An arginine sits at the end of a helix, just where the chain turns into a loop rich in proline and nonpolar residues. It belongs to our target, succinate dehydrogenase from Jannaschia, and we will follow a ranked series of antibody Fv variants against it. Every structure and binding effect here comes from computation rather than measurement.

Here is the target: MRHEILLLPLALAACDTALGTEVSRAAAKSAVNPILAARFPGLPLEPATNCVIDNATGSEIVTLAGVAATGAAPDDTTMRIVLDIVRRPATIECIAAEGLPVLLQTL

And here is the starting antibody: VH: QVQLVQSGAEVKKPGASVKVSCKAFGYAFTFSLTHWVRQAPGQGLEWVGWIAARNGETNYAQKFQGRVTMTRDTSISTAYMELSRLRSDDTAVYYCARRLFVLNHLDIWGQGTMVTVSS VL: DIQMTQSPSSVSASVGDRVTIACRASESIYDDLNWYQQRPGKAPQLLIYAADNLESGVPSRFSGSGSGTDFTLTINSLQPEDFATYYCQQNYLGTSTFGGGTKLEIK

Co-folded model of the target and the binder:
Amino acid sequence: MRHEILLLPLALAACDTALGTEVSRAAAKSAVNPILAARFPGLPLEPATNCVIDNATGSEIVTLAGVAATGAAPDDTTMRIVLDIVRRPATIECIAAEGLPVLLQTL
Amino acid sequence: QVQLVQSGAEVKKPGASVKVSCKAFGYAFTFSLTHWVRQAPGQGLEWVGWIAARNGETNYAQKFQGRVTMTRDTSISTAYMELSRLRSDDTAVYYCARRLFVLNHLDIWGQGTMVTVSS
Amino acid sequence: DIQMTQSPSSVSASVGDRVTIACRASESIYDDLNWYQQRPGKAPQLLIYAADNLESGVPSRFSGSGSGTDFTLTINSLQPEDFATYYCQQNYLGTSTFGGGTKLEIK
């Protein structure tokens, strides 16, 4: 095991993966945000976008980030991906966390 | 028991205004839109518009632009629809209906408010 | 504005029959089509959302299908309580439109 050489490729791979993941998530947010704003008026946009990203698969993040990188307007495929993520129970529960007053009102 | 309860029936003369209320129970009103839908006697459903409870944003059907105003009071979980310059063909049952969060459907409906416009 | 054309406007059928109701959008609405049932003197009730998803508590004899512009509501083995008026609704991109309705009457 070559510590400097093996650690350097692994460190670069881990750094590239971590940086790519954060860049991909930031880019994916920019694709998601305008879709949520247009389709779900009144929604708390930043928390809702975060919930969508947090419940997306890695491949969905990469796809959404790719759309954002082109600067193109969202197409039907991008719309479908975002809406599919929104409809997941975990995403709905995440967004519903902004509905904590519902739980308090029912107590 | 999630429900919407509307104000009572109204009889108005042409040229008057009417304000219908819709009080929400059992859910986080601020994370919802309230849609207003009317139905003239023997006729189909006609969308009037919606109001987002969180920020008061509205969107009205083109037919009602300039005559309808939707408001809400989040402190009492109540949405309002006011229709001005009433005419006889505004006679209808006016429903409020909930659209919750990112849902695209109206899952809970109020009981309806009959508005009668007659001279 | 998106127009919704619903057909037929009325249908006569017997208990046990299968009924199909069609709804067509003037432009693609993806799957943002909902079906409502309205019994005489009552408020509408949600049956199906996002084209083919049954609302909780709706009997499995109801089903929806379609995407894009052409949508269908099917009721298998009609029951006495199914004689009502049915409406489709689009809620695509911040506006909403209802179909003209289909009155289902007992033969």

Numbering runs sequentially along each chain, making that arginine Arg39. Antibody residues are labelled heavy or light, and all others are the target's. Each design is built on, and compared with, the best so far, which I call the template.

We begin with heavy G26M in CDR-H1 and heavy R99G in CDR-H3. The starting antibody cannot be placed reliably on the target, so its contacts are unknown. The predicted effect of the pair on binding is negative. The variant cannot be placed either, leaving no structural explanation.

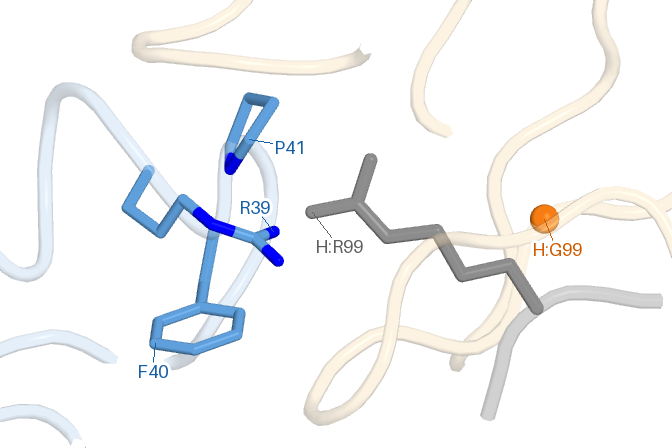
Heavy R99G is shown near target Arg39, Phe40 and Pro41, with the old side chain gray, the new one orange and the target's residues blue. These views use one predicted model apiece and draw its polar contacts as dashes; some don't hold up in repeat predictions, and the text doesn't count them.

Next come light D31Y in CDR-L1 and light G94D in CDR-L3, again with no known contacts. Should they be adopted, the target is expected to be held more weakly. One loop loses an acid and another gains one, but without a dependable pose we cannot say which matters.

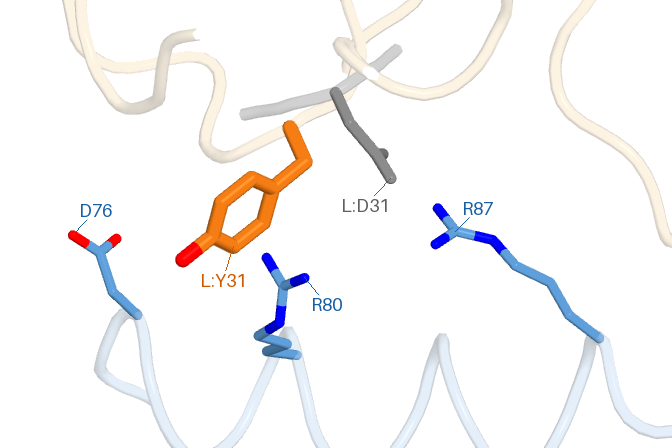
Light D31Y is shown with target Asp76, Arg80 and Arg87.

Light D32R reverses a charge in CDR-L1 of the same unplaced template. The computed verdict is reduced binding. No contacts can be trusted here, though a site bearing Arg39, Arg80 and Arg87 might well repel another arginine.

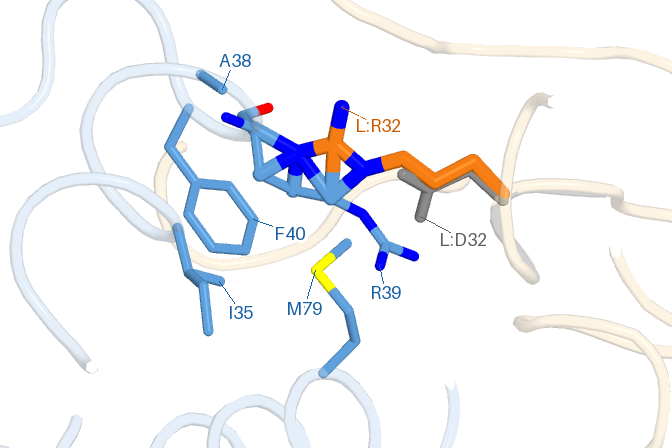
Light D32R is shown near target Ala38, Arg39, Phe40 and Met79, with the old binder laid onto the new pose.

Now take heavy F31Y, which adds a hydroxyl in CDR-H1, with light Y30L, which trades a ring for a smaller branched side chain in CDR-L1. Neither old residue has known partners. This variant is predicted to be a better binder than the template, and it takes over that role. We also get a readable pose. Heavy Tyr31 hydrogen-bonds to the backbone of Gly99 and lies against Gly99, Leu100, Pro101 and Val102, while light Leu30 rests on Asp76, Met79 and Arg80 along a helix. Either fit could account for the gain, since the substitutions arrive together.

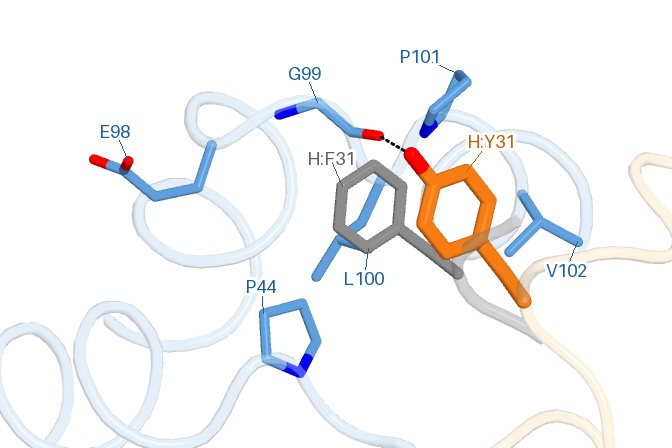
Heavy F31Y is shown with target Gly99, Leu100, Pro101 and Val102.

Light D32Q removes the charge from an aspartate that, in this template, forms salt bridges with Arg39 and Arg87. In this variant, the modelled interaction is weakened. The pose becomes uncertain again. Glutamine can hydrogen-bond but cannot offset the charge of two arginines, so the acid itself is probably what counts.

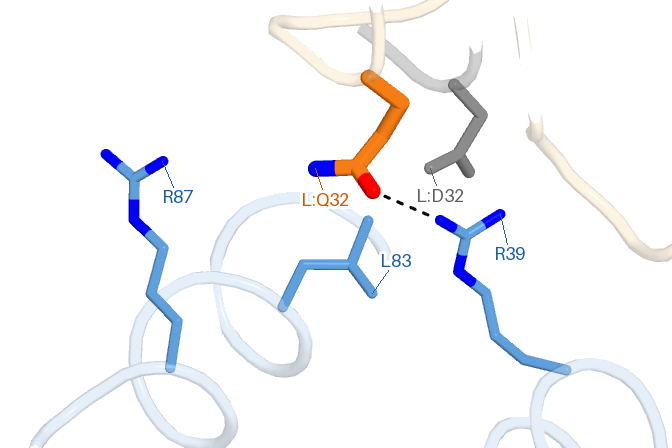
Light D32Q is shown with target Arg39, Leu83 and Arg87.

Heavy V102L lengthens a CDR-H3 side chain that leans on target Leu103. The effect on predicted binding is positive, and this design becomes the template. Heavy Leu102 keeps that contact and also reaches Phe40 and Leu43. One extra carbon seems to fill a hydrophobic patch more completely, enough to outweigh the loss of the hydrogen bond between heavy Tyr31 and Gly99.

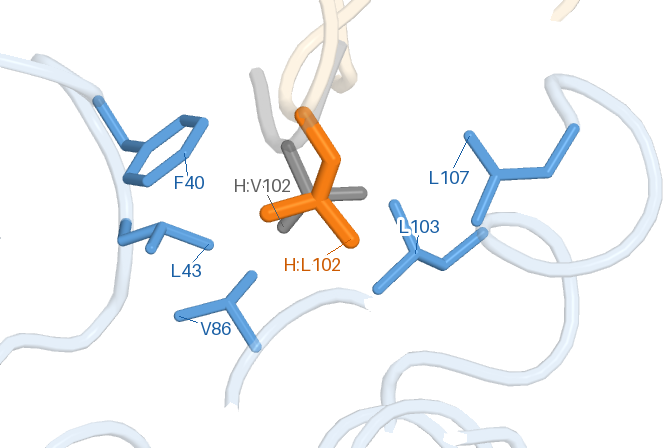
Heavy V102L is shown with target Phe40, Leu43 and Leu103.

In the same loop, heavy L100N puts an amide in place of a leucine resting on Thr106. Should it be adopted, the predicted hold on the target will be weaker. The asparagine only grazes Gln105 and Thr106. Nearby, heavy Tyr31 picks up Pro101 and heavy Phe101 trades Gly42 for Phe40 and Val102, while heavy Leu102 loses Leu43. The original leucine may both cover target surface and keep its loop seated.

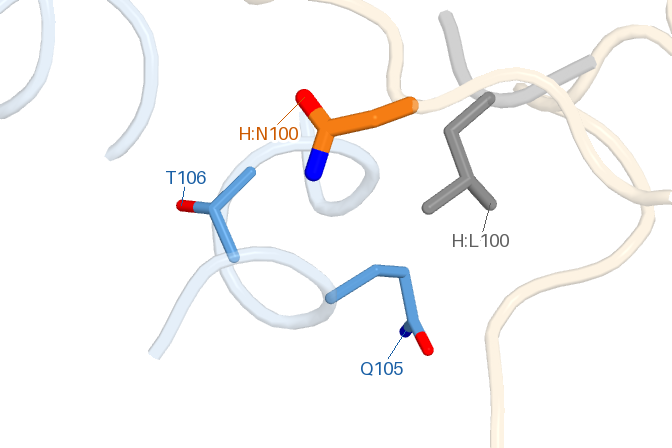
Heavy L100N is shown with target Gln105 and Thr106.

Over in CDR-L3, light Y92H replaces a tyrosine lying against Met79. The verdict is roughly unchanged predicted binding, and the template stays. Histidine merely brushes Arg39 and Met79, and light Leu30 loses Arg80, but heavy Tyr31 regains its hydrogen bond to Gly99. These small shifts may cancel.

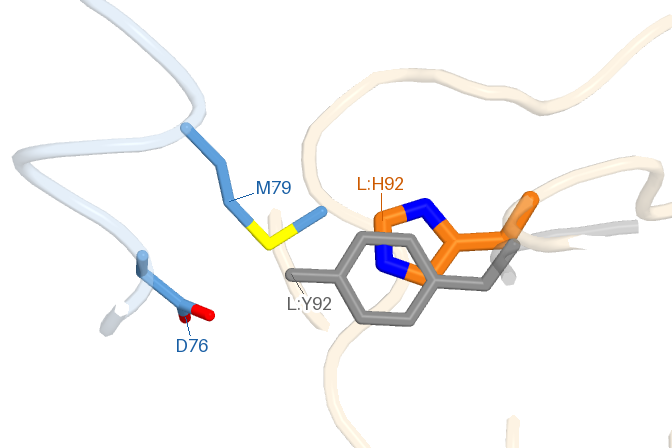
Light Y92H is shown with target Asp76 and Met79.

Heavy L33K changes a CDR-H1 leucine that sits against Pro41. This variant is predicted to be a far worse binder than the template. It no longer settles into a credible pose. A proline ring offers nonpolar surface and nothing to pair with a charge, so burying lysine there is likely to be costly.

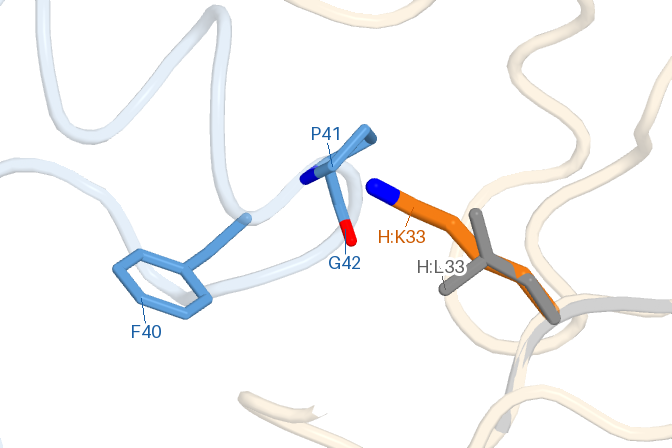
Heavy L33K is laid onto the earlier design's pose, beside target Phe40, Pro41 and Gly42.

We return to the leucine on Thr106 with heavy L100T. In this variant, the computed interaction is weakened. Threonine makes only glancing contact with Thr106 and Leu107, and heavy Leu102 again lets go of Leu43. Two more polar replacements now tell a similar story, which suggests that this position needs leucine's nonpolar bulk.

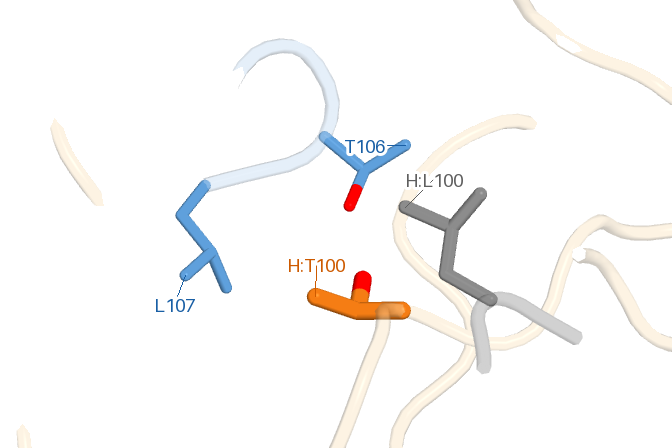
Heavy L100T is shown with target Thr106 and Leu107.

Heavy L33F and heavy W50R, the latter in CDR-H2, alter two residues that both press on Pro41. Their predicted effect on binding is strongly negative. No reliable pose remains. Phenylalanine may crowd the proline, and arginine may spoil its nonpolar surroundings, but this design cannot separate the two.

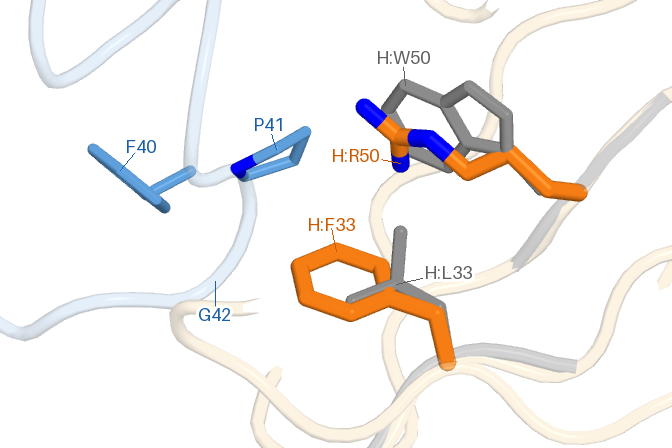
Heavy L33F and heavy W50R are laid onto the earlier design's pose, beside target Phe40, Pro41 and Gly42.

Heavy E57K reverses a CDR-H2 charge that just skims Pro41 and Gly42, and it comes with heavy L100N at the Thr106 contact. Should both be adopted, the target is expected to be held far more weakly. The antibody's placement becomes unclear. Heavy L100N cost less alone, so the lysine probably adds harm, at least in this pairing, although the glutamate's faint contacts do not explain why.

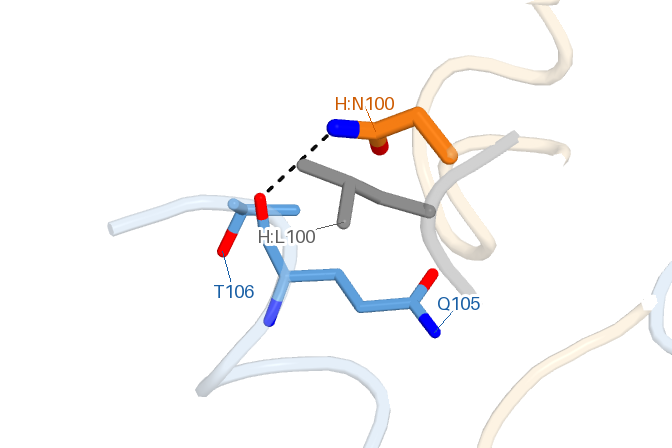
Heavy L100N is shown beside target Gln105 and Thr106.

Light Y92M swaps the tyrosine on Met79 for a flexible, unbranched side chain. The modelled verdict is reduced binding. The new methionine still meets Met79, but heavy Leu102 loses Phe40. Since histidine was tolerated with less contact, a ring here may do more to organize the interface than to cover Met79.

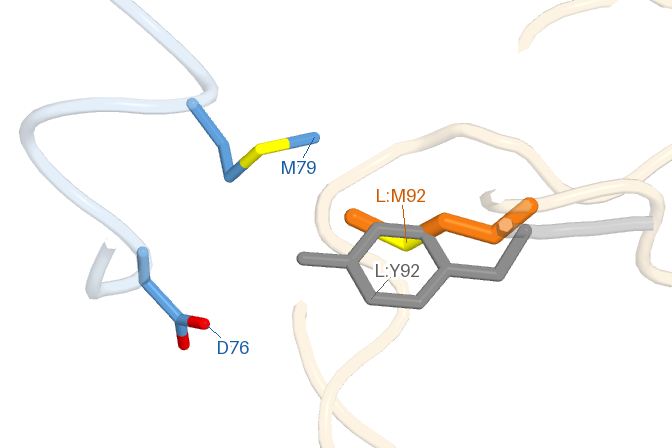
Light Y92M is shown with target Asp76 and Met79.

Light L30F enlarges the leucine lying on Asp76, Met79 and Arg80. The variant is predicted to be a worse binder than the template. Yet phenylalanine keeps those partners and adds Leu83, while heavy Leu102 gains Ile92. The contacts do not explain the loss. Perhaps a rigid ring fits this helix less comfortably.

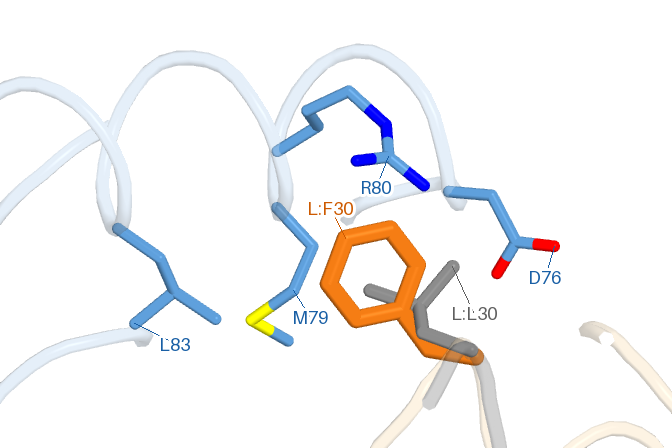
Light L30F is shown with target Asp76, Met79, Arg80 and Leu83.

Heavy F101I shrinks a CDR-H3 residue that touches target Gly42, Leu43, Pro44 and Leu103. In this variant, the predicted interaction is strengthened, and we carry it forward as the template. Isoleucine keeps only Gly42 and Leu43, but heavy Tyr31 recovers its hydrogen bond to Gly99, and light Leu93 comes against Arg39. The smaller side chain may let the surrounding loops settle more favorably.

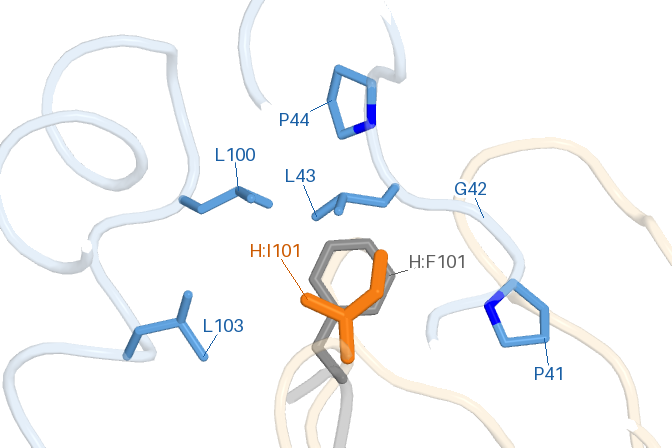
Heavy F101I is shown with target Gly42, Leu43, Pro44 and Leu103.

Heavy R99E concerns an arginine that hydrogen-bonds to the backbone of Arg39 while sitting close to its positive charge. The computed effect of the reversal on binding is negative. Glutamate finds no lasting contact, even though heavy Arg54 gains a hydrogen bond to the Leu43 backbone and heavy Asn104 gains one to Arg39. Apparently the arginine's reach and hydrogen bond are worth more than relief from repulsion.

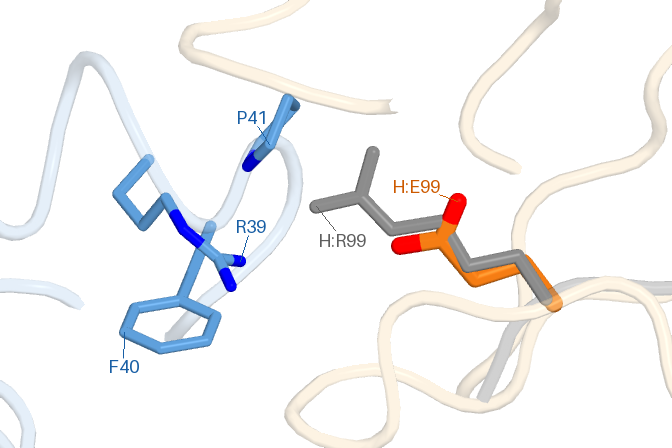
Heavy R99E is shown with target Arg39, Phe40 and Pro41.

Heavy L102V shortens the leucine touching target Phe40, Leu43, Ile95 and Leu103. With it, light Y92F removes the hydroxyl from a tyrosine that rests on Met79 and bonds to Arg39 through its own backbone. Should the pair be adopted, the predicted hold will be far weaker. Valine reaches only Ile92 and Leu103 on the target, and phenylalanine keeps Met79 but lacks the hydrogen bond. The earlier comparison of valine with leucine suggests that lost packing contributes, but the light substitution's share is unknown.

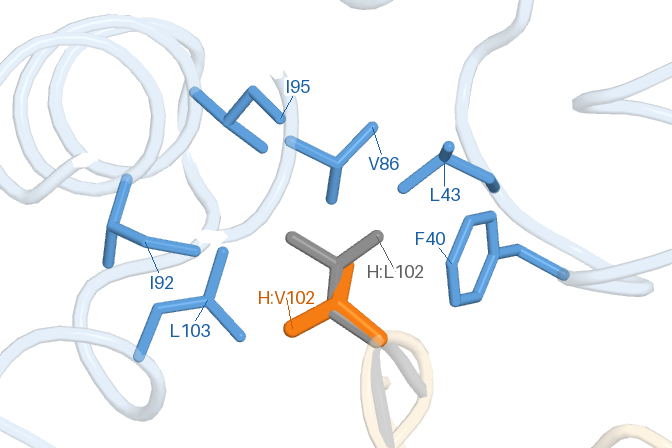
Heavy L102V is shown with target Phe40, Leu43, Ile92, Ile95 and Leu103.

The best design overall therefore carries heavy F31Y, heavy F101I, heavy V102L and light Y30L. It is predicted to bind far better than the start, with moderate confidence in the modelled interface.

Here is its sequence: VH: QVQLVQSGAEVKKPGASVKVSCKAFGYAFTYSLTHWVRQAPGQGLEWVGWIAARNGETNYAQKFQGRVTMTRDTSISTAYMELSRLRSDDTAVYYCARRLILLNHLDIWGQGTMVTVSS VL: DIQMTQSPSSVSASVGDRVTIACRASESILDDLNWYQQRPGKAPQLLIYAADNLESGVPSRFSGSGSGTDFTLTINSLQPEDFATYYCQQNYLGTSTFGGGTKLEIK

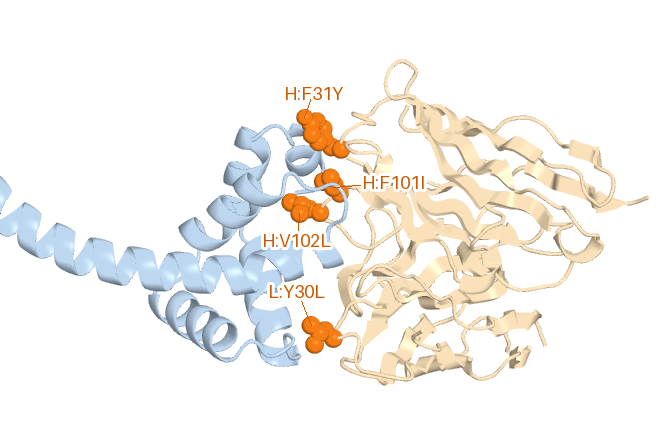
The whole complex is shown with the target pale blue, the antibody pale orange and the side chains that differ from the start as orange spheres.

So what does this target want? Around Arg39 and Arg87, the predictions favor acids, with light Asp32 bridging both and light Asp31 pairing with Arg87. They also favor keeping heavy Arg99 for its hydrogen bond to the target backbone, despite the like charge nearby.

Elsewhere they favor nonpolar side chains of well-matched size: heavy Leu33 and heavy Trp50 on Pro41, heavy Leu100 on Thr106, heavy Ile101 on Gly42 and Leu43, and heavy Leu102 reaching the patch around Phe40. Heavy Tyr31 by Gly99 and light Leu30 by Met79 are supported as a pair, and light position 92 does about equally well with tyrosine or histidine.

The predictions argue against removing the charge of light Asp32, bringing positive charge to heavy position 33 or its neighbors around Pro41, and making heavy position 100 polar. They also disfavor phenylalanine at light position 30 and heavy position 101, where a smaller branched side chain touches fewer target residues and is still expected to bind better.